The target is the YlbF family regulator from Bellilinea caldifistulae.

Target sequence: MDNPILQNDTPQTNVNFLSEALQNLIDHLTHSEAFIRFRNAEQALMNDSTALDLLNQLARLQQTLKTQQRNNQPTEETLGHLRQLQLQVAEHPLIQDYEYSRETYIALIRQVNQQISQLIRLDFAALTRR

Starting antibody Fv (numbered sequentially along each chain, with H: for heavy, L: for light and target residues unprefixed): VH: EVQLVQSGGDLVQPGGSLRLSCAVSGFSVSGASSTWVRQAPGRGLEWVSLIRGKDQTLYADSVKGRFTISRDNSKNTLYLQMNSLRVEDTAVYYCARAVIMKAIKFTILYWGQGTLVTVSS VL: DIQMTQSPSALSASVGDRVTITCQASQDIGSELNWYQQKPGKAPKLLIYDATDLETGVPSRFSGGGSGTDFTFTISSLQPEDIATYYCHQGFSYPHTFGQGTKVELK

The two are predicted to dock like this:
């Protein structure tokens, strides 16, 4: 297979180099510590029935409260339960690990996007010169 | 019933130190995602610091190296140790507690009453 | 850091008026935007989370809209108790930054 860099002078060959570069970027991102920690935290959360049940209860209570409000029904008891559950969910170790690892991975993606945006401005100026 | 009761605000000179306290009831500080937010006189809200489970901490660049967030689980109390204070640190400081409202994202819901810190000669 | 820009910085309106405040994020934050109300000498109070969801006990005259980078906060009929400063707040990425605030006053 020929070295694409030495022979790239056509639009199709340039698309192939861009696709290879994109795949290399994706490979680095998916092998990064931040991505692996996020994937592991997500998998741990999705395999934990206690954490998932807490999240499901949270969603059900929020819906019950909205229905009571729409129907002008008393809400005090449901609200008390909702407040307790909101605190409990926020304290769960797997939910905290998921949120932290997600934020860390988003920070990495933001850095990559910022660098791409800086490079595109330089490349855009070059591309618009004929 | 969630309450955050703050104390420790004072008038200090530049270069001085001060420790703010936030006594918590209605939840345990030990597993909590807790934060400090400040507001300079006549200005908007500025996030300062965060402590979460496993004692992971984050700081705004403006206070990093000078401020330390901590908690004492036996007293259910959050602290902000402020060292090398500057005039621009003058603000009302709020402690606050985030909860999960929707999705797996922390939203600040509970706030302390605020305490004034004044840094001036 | 994500900058949050509110407009206007202050406004005056009469009781019963429709009030609209805008908030622009320096990058796409999806729907992870909150609105806080702060009255003088008081701590902030959460009104709206996730761009459009009303916090419990908040009157229905308050609403939020938008996604991505452009968000709105609306009071459909201003009441005297709504006189306050309003802040948008992004929960997308640390540090979770606030807008500079919008002071709402009676005309």
């Amino acid at each position: 297979m020929d070295n694409p860099i030495l022979q790239n002078d056509t639009p199709q060959t340039n698309v192939n180099f861009l696709s290879e570069a994109l795949q290399n970027l994706i490979d680095h991102l998916t092998h990064s510590e931040a991505f692996i920690r996020f994937r592991n935290a997500e998998q741990a959360l999705m395999n934990d029935s206690t954490a998932l049940d807490l999240l499901n209860q949270l969603a059900r209570l929020q819906q019950t409260l909205k229905t009571q409000q729409r129907n002008n029904q008393p809400t005090e008891e449901t609200l008390g339960h909702l407040r307790q559950l909101q605190l409990q969910v926020a304290e769960h170790p797997l939910i905290q690990d998921y949120e932290y690892s997600r934020e860390t991975y988003i920070a990495l993606i933001r850095q990559v996007n910022q660098q791409i945006s800086q490079l595109i401005r330089l490349d855009f100026a070059a591309l618009t010169r004929r | 019933e969630v309450q955050l009761v703050q104390s420790g605000g004072d008038l200090v000179q530049p270069g001085g130190s001060l420790r703010l306290s936030c006594a918590v009831s209605g939840f345990s500080v030990s597993g909590a995602s807790s934060t400090w937010v400040r507001q300079a006189p006549g200005r908007g809200l500025e996030w300062v610091s965060l402590i979460r489970g496993k004692d992971q901490t984050l700081y705004a660049d403006s206070v990093k190296g000078r401020f330390t967030i901590s908690r004492d689980n036996s007293k259910n109390t959050l602290y902000l140790q402020m060292n090398s204070l500057r005039v621009e640190d003058t603000a009302v400081y709020y402690c606050a507690r985030a909860v999960i409202m929707k999705a797996i994202k922390f939203t600040i819901l509970y706030w302390g009453q605020g305490t004034l810190v004044t840094v001036s000669s | 850091d994500i900058q949050m820009t509110q407009s206007p910085s202050a406004l005056s309106a009469s009781v019963g008026d429709r009030v609209t405040i805008t908030c622009q994020a320096s990058q796409d934050i999806g729907s992870e935007l909150n609105w806080y109300q702060q009255k003088p000498g008081k701590a902030p109070k959460l009104l709206i989370y996730d761009a459009t969801d009303l916090e419990t006990g908040v009157p229905s005259r308050f609403s939020g809209g938008g996604s991505g980078t452009d968000f709105t906060f609306t009071i459909s009929s201003l009441q005297p108790e709504d006189i306050a400063t309003y802040y948008c707040h992004q929960g997308f990425s640390y540090p979770h930054t606030f807008g500079q605030g919008t002071k709402v006053e009676l005309k």

Every structure and binding outcome here was computed rather than measured.

## Trial 1: Both CDR3 loops

The first trial put methionine in place of H:Ile100, histidine in place of H:Tyr110 and leucine in place of L:Tyr94. H:Ile100 had rested against Val89 and Ala90, H:Tyr110 had grazed Arg83 and Leu87, and L:Tyr94 had hydrogen-bonded to Glu99 and Glu103.

Predicted affinity fell sharply, so the starting design remained the baseline. No reliable pose emerged to explain the loss.

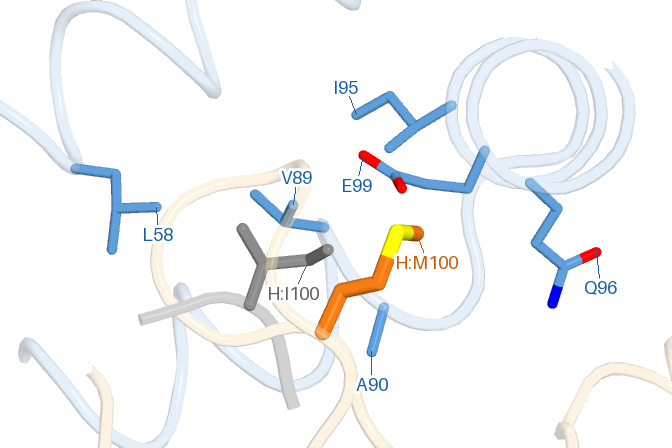
Methionine in place of H:Ile100 near Val89 and Ala90, with the old side chain gray, the new one orange and target residues blue. Here and below, any dashes link polar atoms that lie close in one sampled model; the text goes by what most predictions agree on, which may be fewer bonds.

## Trial 2: Neighbors in CDR-H3

Valine went in place of H:Ile100, beside Val89 and Ala90, and leucine in place of H:Met101, whose backbone bonded to Gln62.

The pair yielded a tighter predicted binder and became the baseline. Both positions kept their contacts, while H:Val100 added a backbone-to-backbone hydrogen bond with Gln86 and H:Leu101 leaned against that residue. The shorter side chains may have let the loop settle closer to the helix.

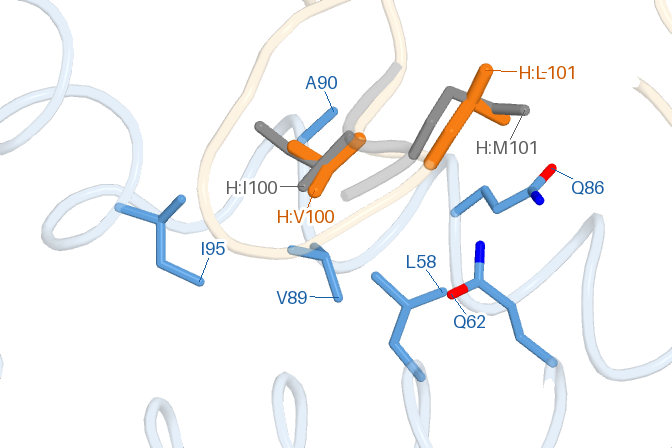
Valine in place of H:Ile100 and leucine in place of H:Met101, near Gln62, Gln86 and Val89.

## Trial 3: Methionine and phenylalanine

Methionine returned in place of H:Leu101, which touched Gln62 and Gln86, alongside phenylalanine in place of H:Ile104, which touched Leu55 and Tyr98.

In this variant, modelled binding was about as strong as in the baseline, which was kept. The ring also reached Leu45 and Met46, while methionine gave up the Gln86 contact, so the effects may have cancelled.

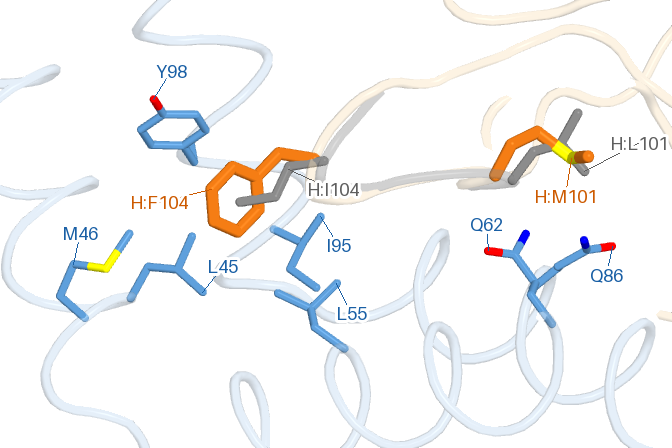
Phenylalanine in place of H:Ile104 and methionine in place of H:Leu101, near Leu55, Gln62 and Tyr98.

## Trial 4: Three separate loops

Isoleucine went in place of H:Val99, aspartate in place of L:Gln27 and methionine in place of L:Thr56. The valine had contacted Gln86 and Leu87, the glutamine had brushed Arg110, and the threonine had met Leu79.

The set seemed to hurt predicted binding badly and was dropped. The pose shifted, H:Ile99 traded Gln86 for Ala90, L:Asp27 found no lasting partner and L:Met56 added Gly80. Extra bulk may have displaced the antibody, costing it hydrogen bonds to Leu87 and Gln96.

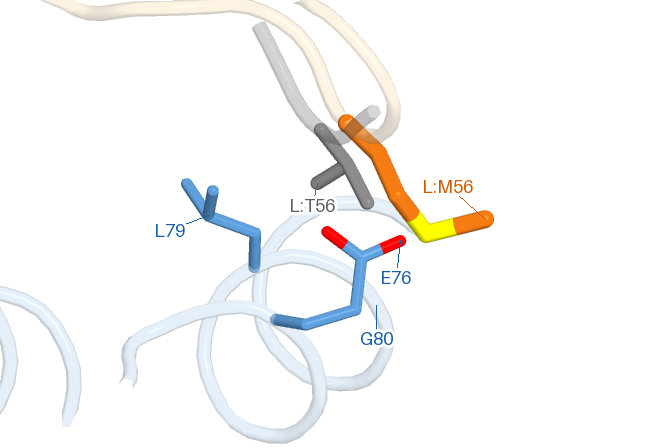
Methionine in place of L:Thr56 near Leu79 and Gly80, with the old binder overlaid on the new pose.

## Trial 5: A ring at H:101

The only substitution was phenylalanine in place of H:Leu101, the neighbor of Gln62 and Gln86.

Computed affinity diminished, and leucine stayed. The ring lay against Val89, Ala90 and Ile95 instead, in an altered pose where H:Arg52 switched its salt bridge from Glu99 to Glu103. It probably fitted poorly in the space that had accepted leucine and methionine.

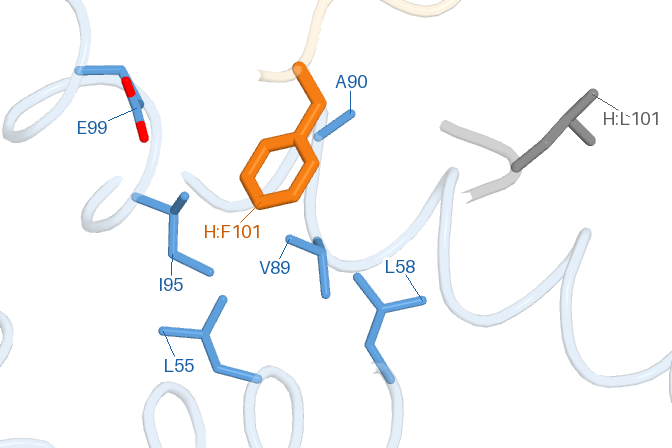
Phenylalanine in place of H:Leu101 near Val89, Ala90 and Ile95, with the old binder overlaid on the new pose.

## Trial 6: Changing the charge

This trial put arginine in place of H:Ser33, asparagine in place of H:Leu58 and tyrosine in place of L:Glu32. The serine and leucine had only skimmed Gln96 and Tyr100, respectively, while the glutamate had formed a salt bridge with Arg102.

Together they gave a binder predicted to be tighter, and all were carried forward. H:Arg33 paired with Glu103, L:Tyr32 lay against Arg102 and hydrogen-bonded to it, and H:Asn58 made no stable contact. A more positive binder plausibly suited this glutamate-bearing helix, although bonds to Glu99 were lost and no substitution was tested alone.

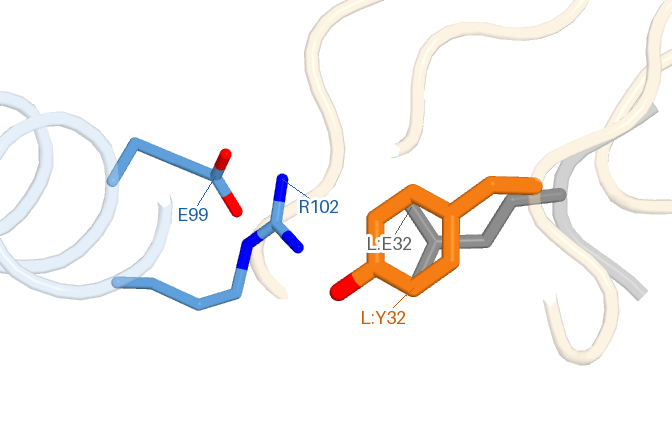
Tyrosine in place of L:Glu32, near Glu99 and Arg102.

## Trial 7: Alanine at H:109

Next came alanine in place of H:Leu109, which rested against Arg83.

The variant's expected binding roughly matched the baseline's, and leucine was kept. Alanine no longer reached the target, suggesting that the contact was dispensable or was offset by new salt bridges from H:Arg33 and H:Arg52 to Glu99.

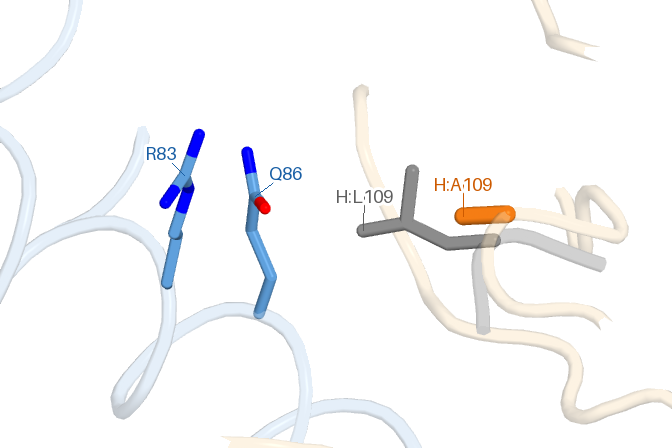
Alanine in place of H:Leu109, near Arg83 and Gln86.

## Trial 8: Two rings and a glycine

Tyrosine went in place of H:Phe27, glutamine in place of H:Gly31 and leucine in place of H:Phe106. H:Phe27 had touched Leu87, the glycine backbone had bonded to Gln96, and H:Phe106 had nestled among Ala90, Ile95, Gln96 and Glu99.

The combination appeared very damaging to predicted binding and was discarded. Losing the well-surrounded H:Phe106 ring was one possible cause, but there was no trustworthy pose to inspect.

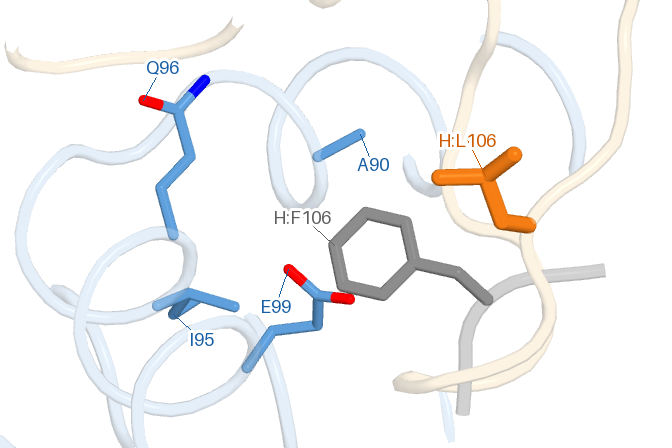
Leucine in place of H:Phe106, near Ala90, Ile95, Gln96 and Glu99.

## Trial 9: Leucine at L:92

Leucine was tried in place of L:Phe92, which touched Ile106 and bonded to Arg102 through its backbone.

Predicted affinity was essentially retained, and the baseline stood. Leucine lost the hydrogen bond but still met Ile106, so a smaller hydrophobic side chain apparently sufficed.

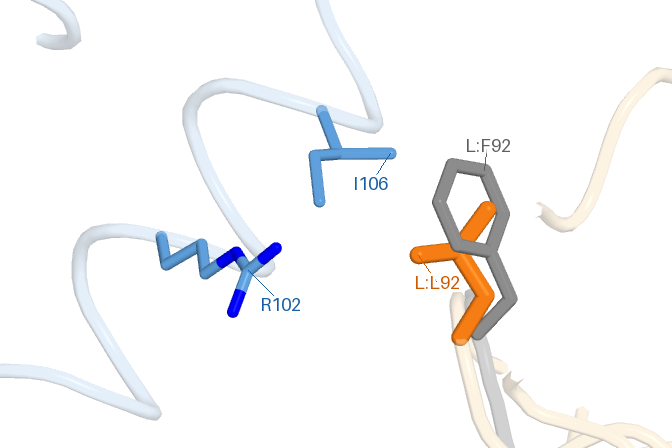
Leucine in place of L:Phe92, near Arg102 and Ile106.

## Trial 10: Serine at L:94

Serine went in place of L:Tyr94, which lay against Glu103 and made backbone hydrogen bonds to Glu103 and Arg110.

This yielded a tighter modelled binder and a new baseline. Serine kept both backbone bonds and added a side-chain bond to Glu103, probably because its short reach positioned the hydroxyl well. Salt bridges from H:Arg33 and H:Arg52 to Glu99 also formed, with H:Arg33 leaving Glu103.

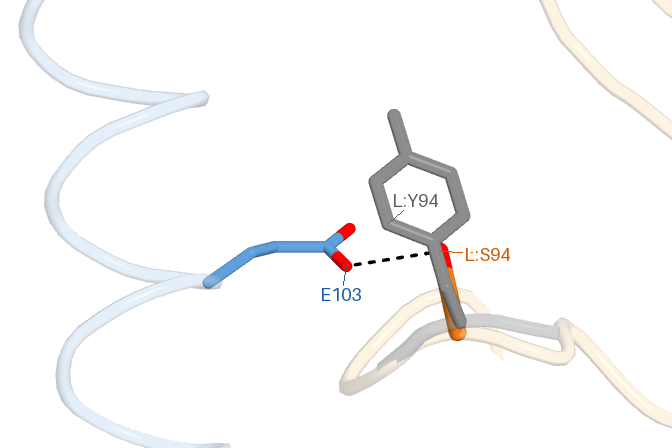
Serine in place of L:Tyr94, beside Glu103.

## Trial 11: Two acids and an amide

This trial put glutamate in place of H:Gln56, aspartate in place of L:Tyr32 and glutamine in place of L:His96. H:Gln56 had touched Tyr100, while the other two had hydrogen-bonded to Arg102 and Glu103, respectively.

In this variant, computed binding was weaker, so the baseline held. H:Glu56 still met Tyr100, but both new light-chain residues lost their partners, the likelier cause. Despite its complementary charge, aspartate may have been too short to reach Arg102 as glutamate and tyrosine had.

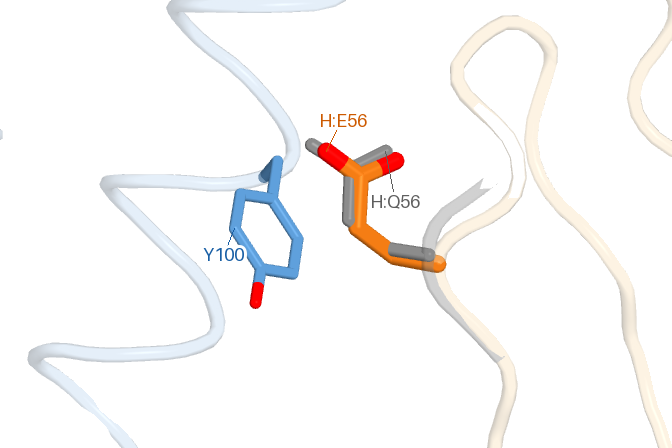
Glutamate in place of H:Gln56, beside Tyr100.

## Trial 12: Threonine at L:93

Threonine was tried in place of L:Ser93, a hydrogen-bond partner of Arg110.

It seemed not to matter for predicted binding and was not adopted. Threonine pressed against Ile106 and Arg110, perhaps making up for the hydrogen bonds to Arg110 lost here and at L:Ser94.

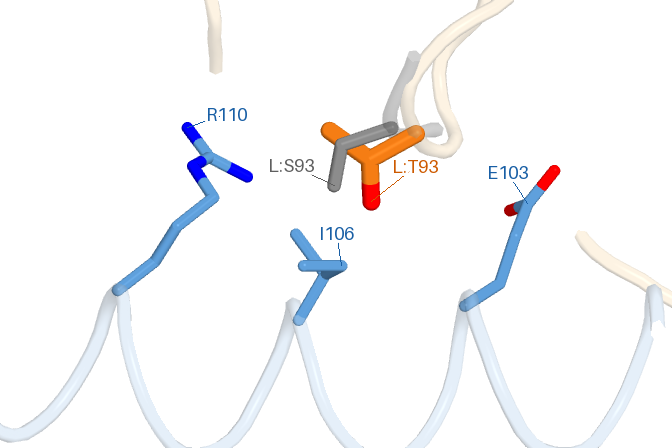
Threonine in place of L:Ser93, near Ile106 and Arg110.

## Trial 13: Size and polarity

Glutamate went in place of H:Gly53, serine in place of H:Leu101 and arginine in place of L:Ser94. The glycine had grazed Gln96, the leucine had touched Gln86, and L:Ser94 had bonded to Glu103 and Arg110.

Modelled affinity dropped steeply, and the set was rejected. H:Glu53 met Pro93 and Gln96, H:Ser101 bonded to Gln62, and L:Arg94 formed a salt bridge with Glu103. Lost contacts with Gln86 and Arg110 may have outweighed these gains, though they hardly explained so large a fall.

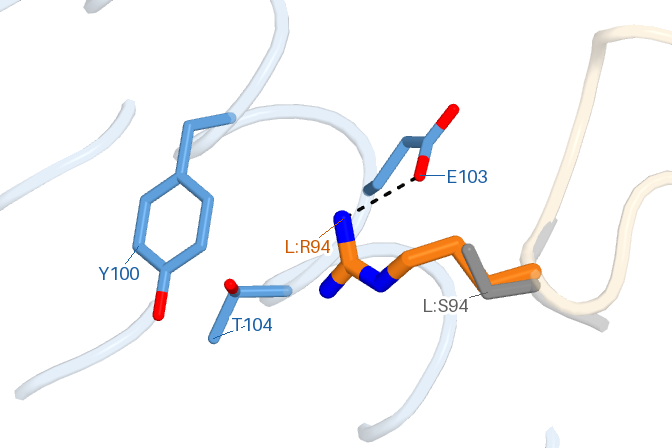
Arginine in place of L:Ser94, near Tyr100, Glu103 and Thr104.

## Trial 14: Two hydroxyls and an acid

Serine went in place of H:Gly31, glutamate in place of H:Gln56 and tyrosine in place of L:Phe92. The glycine had contacted Gln96, the glutamine Tyr100, and the phenylalanine Arg102 and Ile106.

The result was a binder predicted to be about equivalent to the baseline, which stayed. Those contacts all survived, probably explaining the tie, and H:Ser31 also touched Glu91.

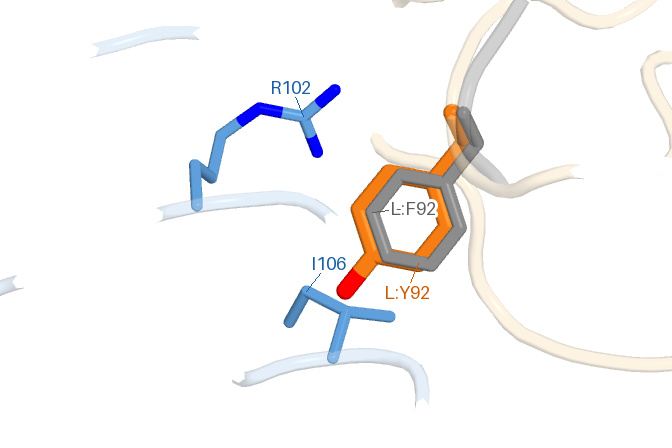
Tyrosine in place of L:Phe92, near Arg102 and Ile106.

## What the target wants

The best design came from trial 10 and was predicted to bind far better than the start. It carried H:Arg33, H:Asn58, H:Val100, H:Leu101, L:Tyr32 and L:Ser94.

Final sequence: VH: EVQLVQSGGDLVQPGGSLRLSCAVSGFSVSGARSTWVRQAPGRGLEWVSLIRGKDQTNYADSVKGRFTISRDNSKNTLYLQMNSLRVEDTAVYYCARAVVLKAIKFTILYWGQGTLVTVSS VL: DIQMTQSPSALSASVGDRVTITCQASQDIGSYLNWYQQKPGKAPKLLIYDATDLETGVPSRFSGGGSGTDFTFTISSLQPEDIATYYCHQGFSSPHTFGQGTKVELK

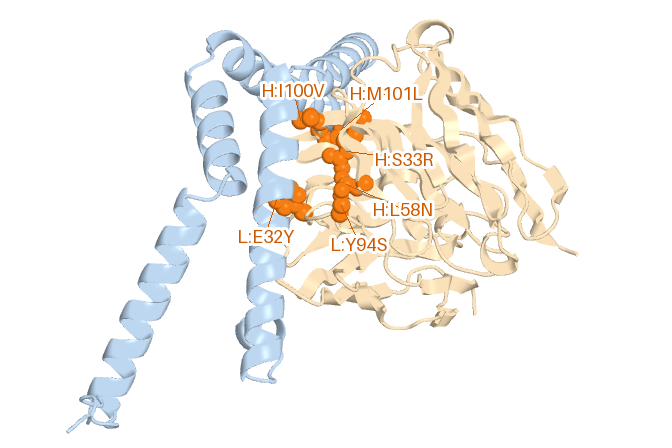
The final complex, with the target pale blue, the binder pale orange and side chains that differ from the start as orange spheres.

The predictions favored compact aliphatic residues at H:99 to H:101 against Gln86, Leu87, Val89 and Ala90, with hydrophobic H:Ile104 and H:Phe106 around Ile95. At Glu99 and Glu103, they favored positive charges and hydrogen-bond donors: H:Arg33, H:Arg52, L:His96 and L:Ser94, the only substitution that helped when tested alone. L:Tyr32 reached Arg102, L:Ser93 met Arg110, and L:92 covered Ile106 about equally well with leucine or an aromatic ring.

The clearest thing to avoid was phenylalanine at H:101. With less certainty, since these substitutions came in groups, the predictions also discouraged enlarging H:Val99, shrinking H:Phe106 or L:Tyr32, and putting leucine or arginine at L:94.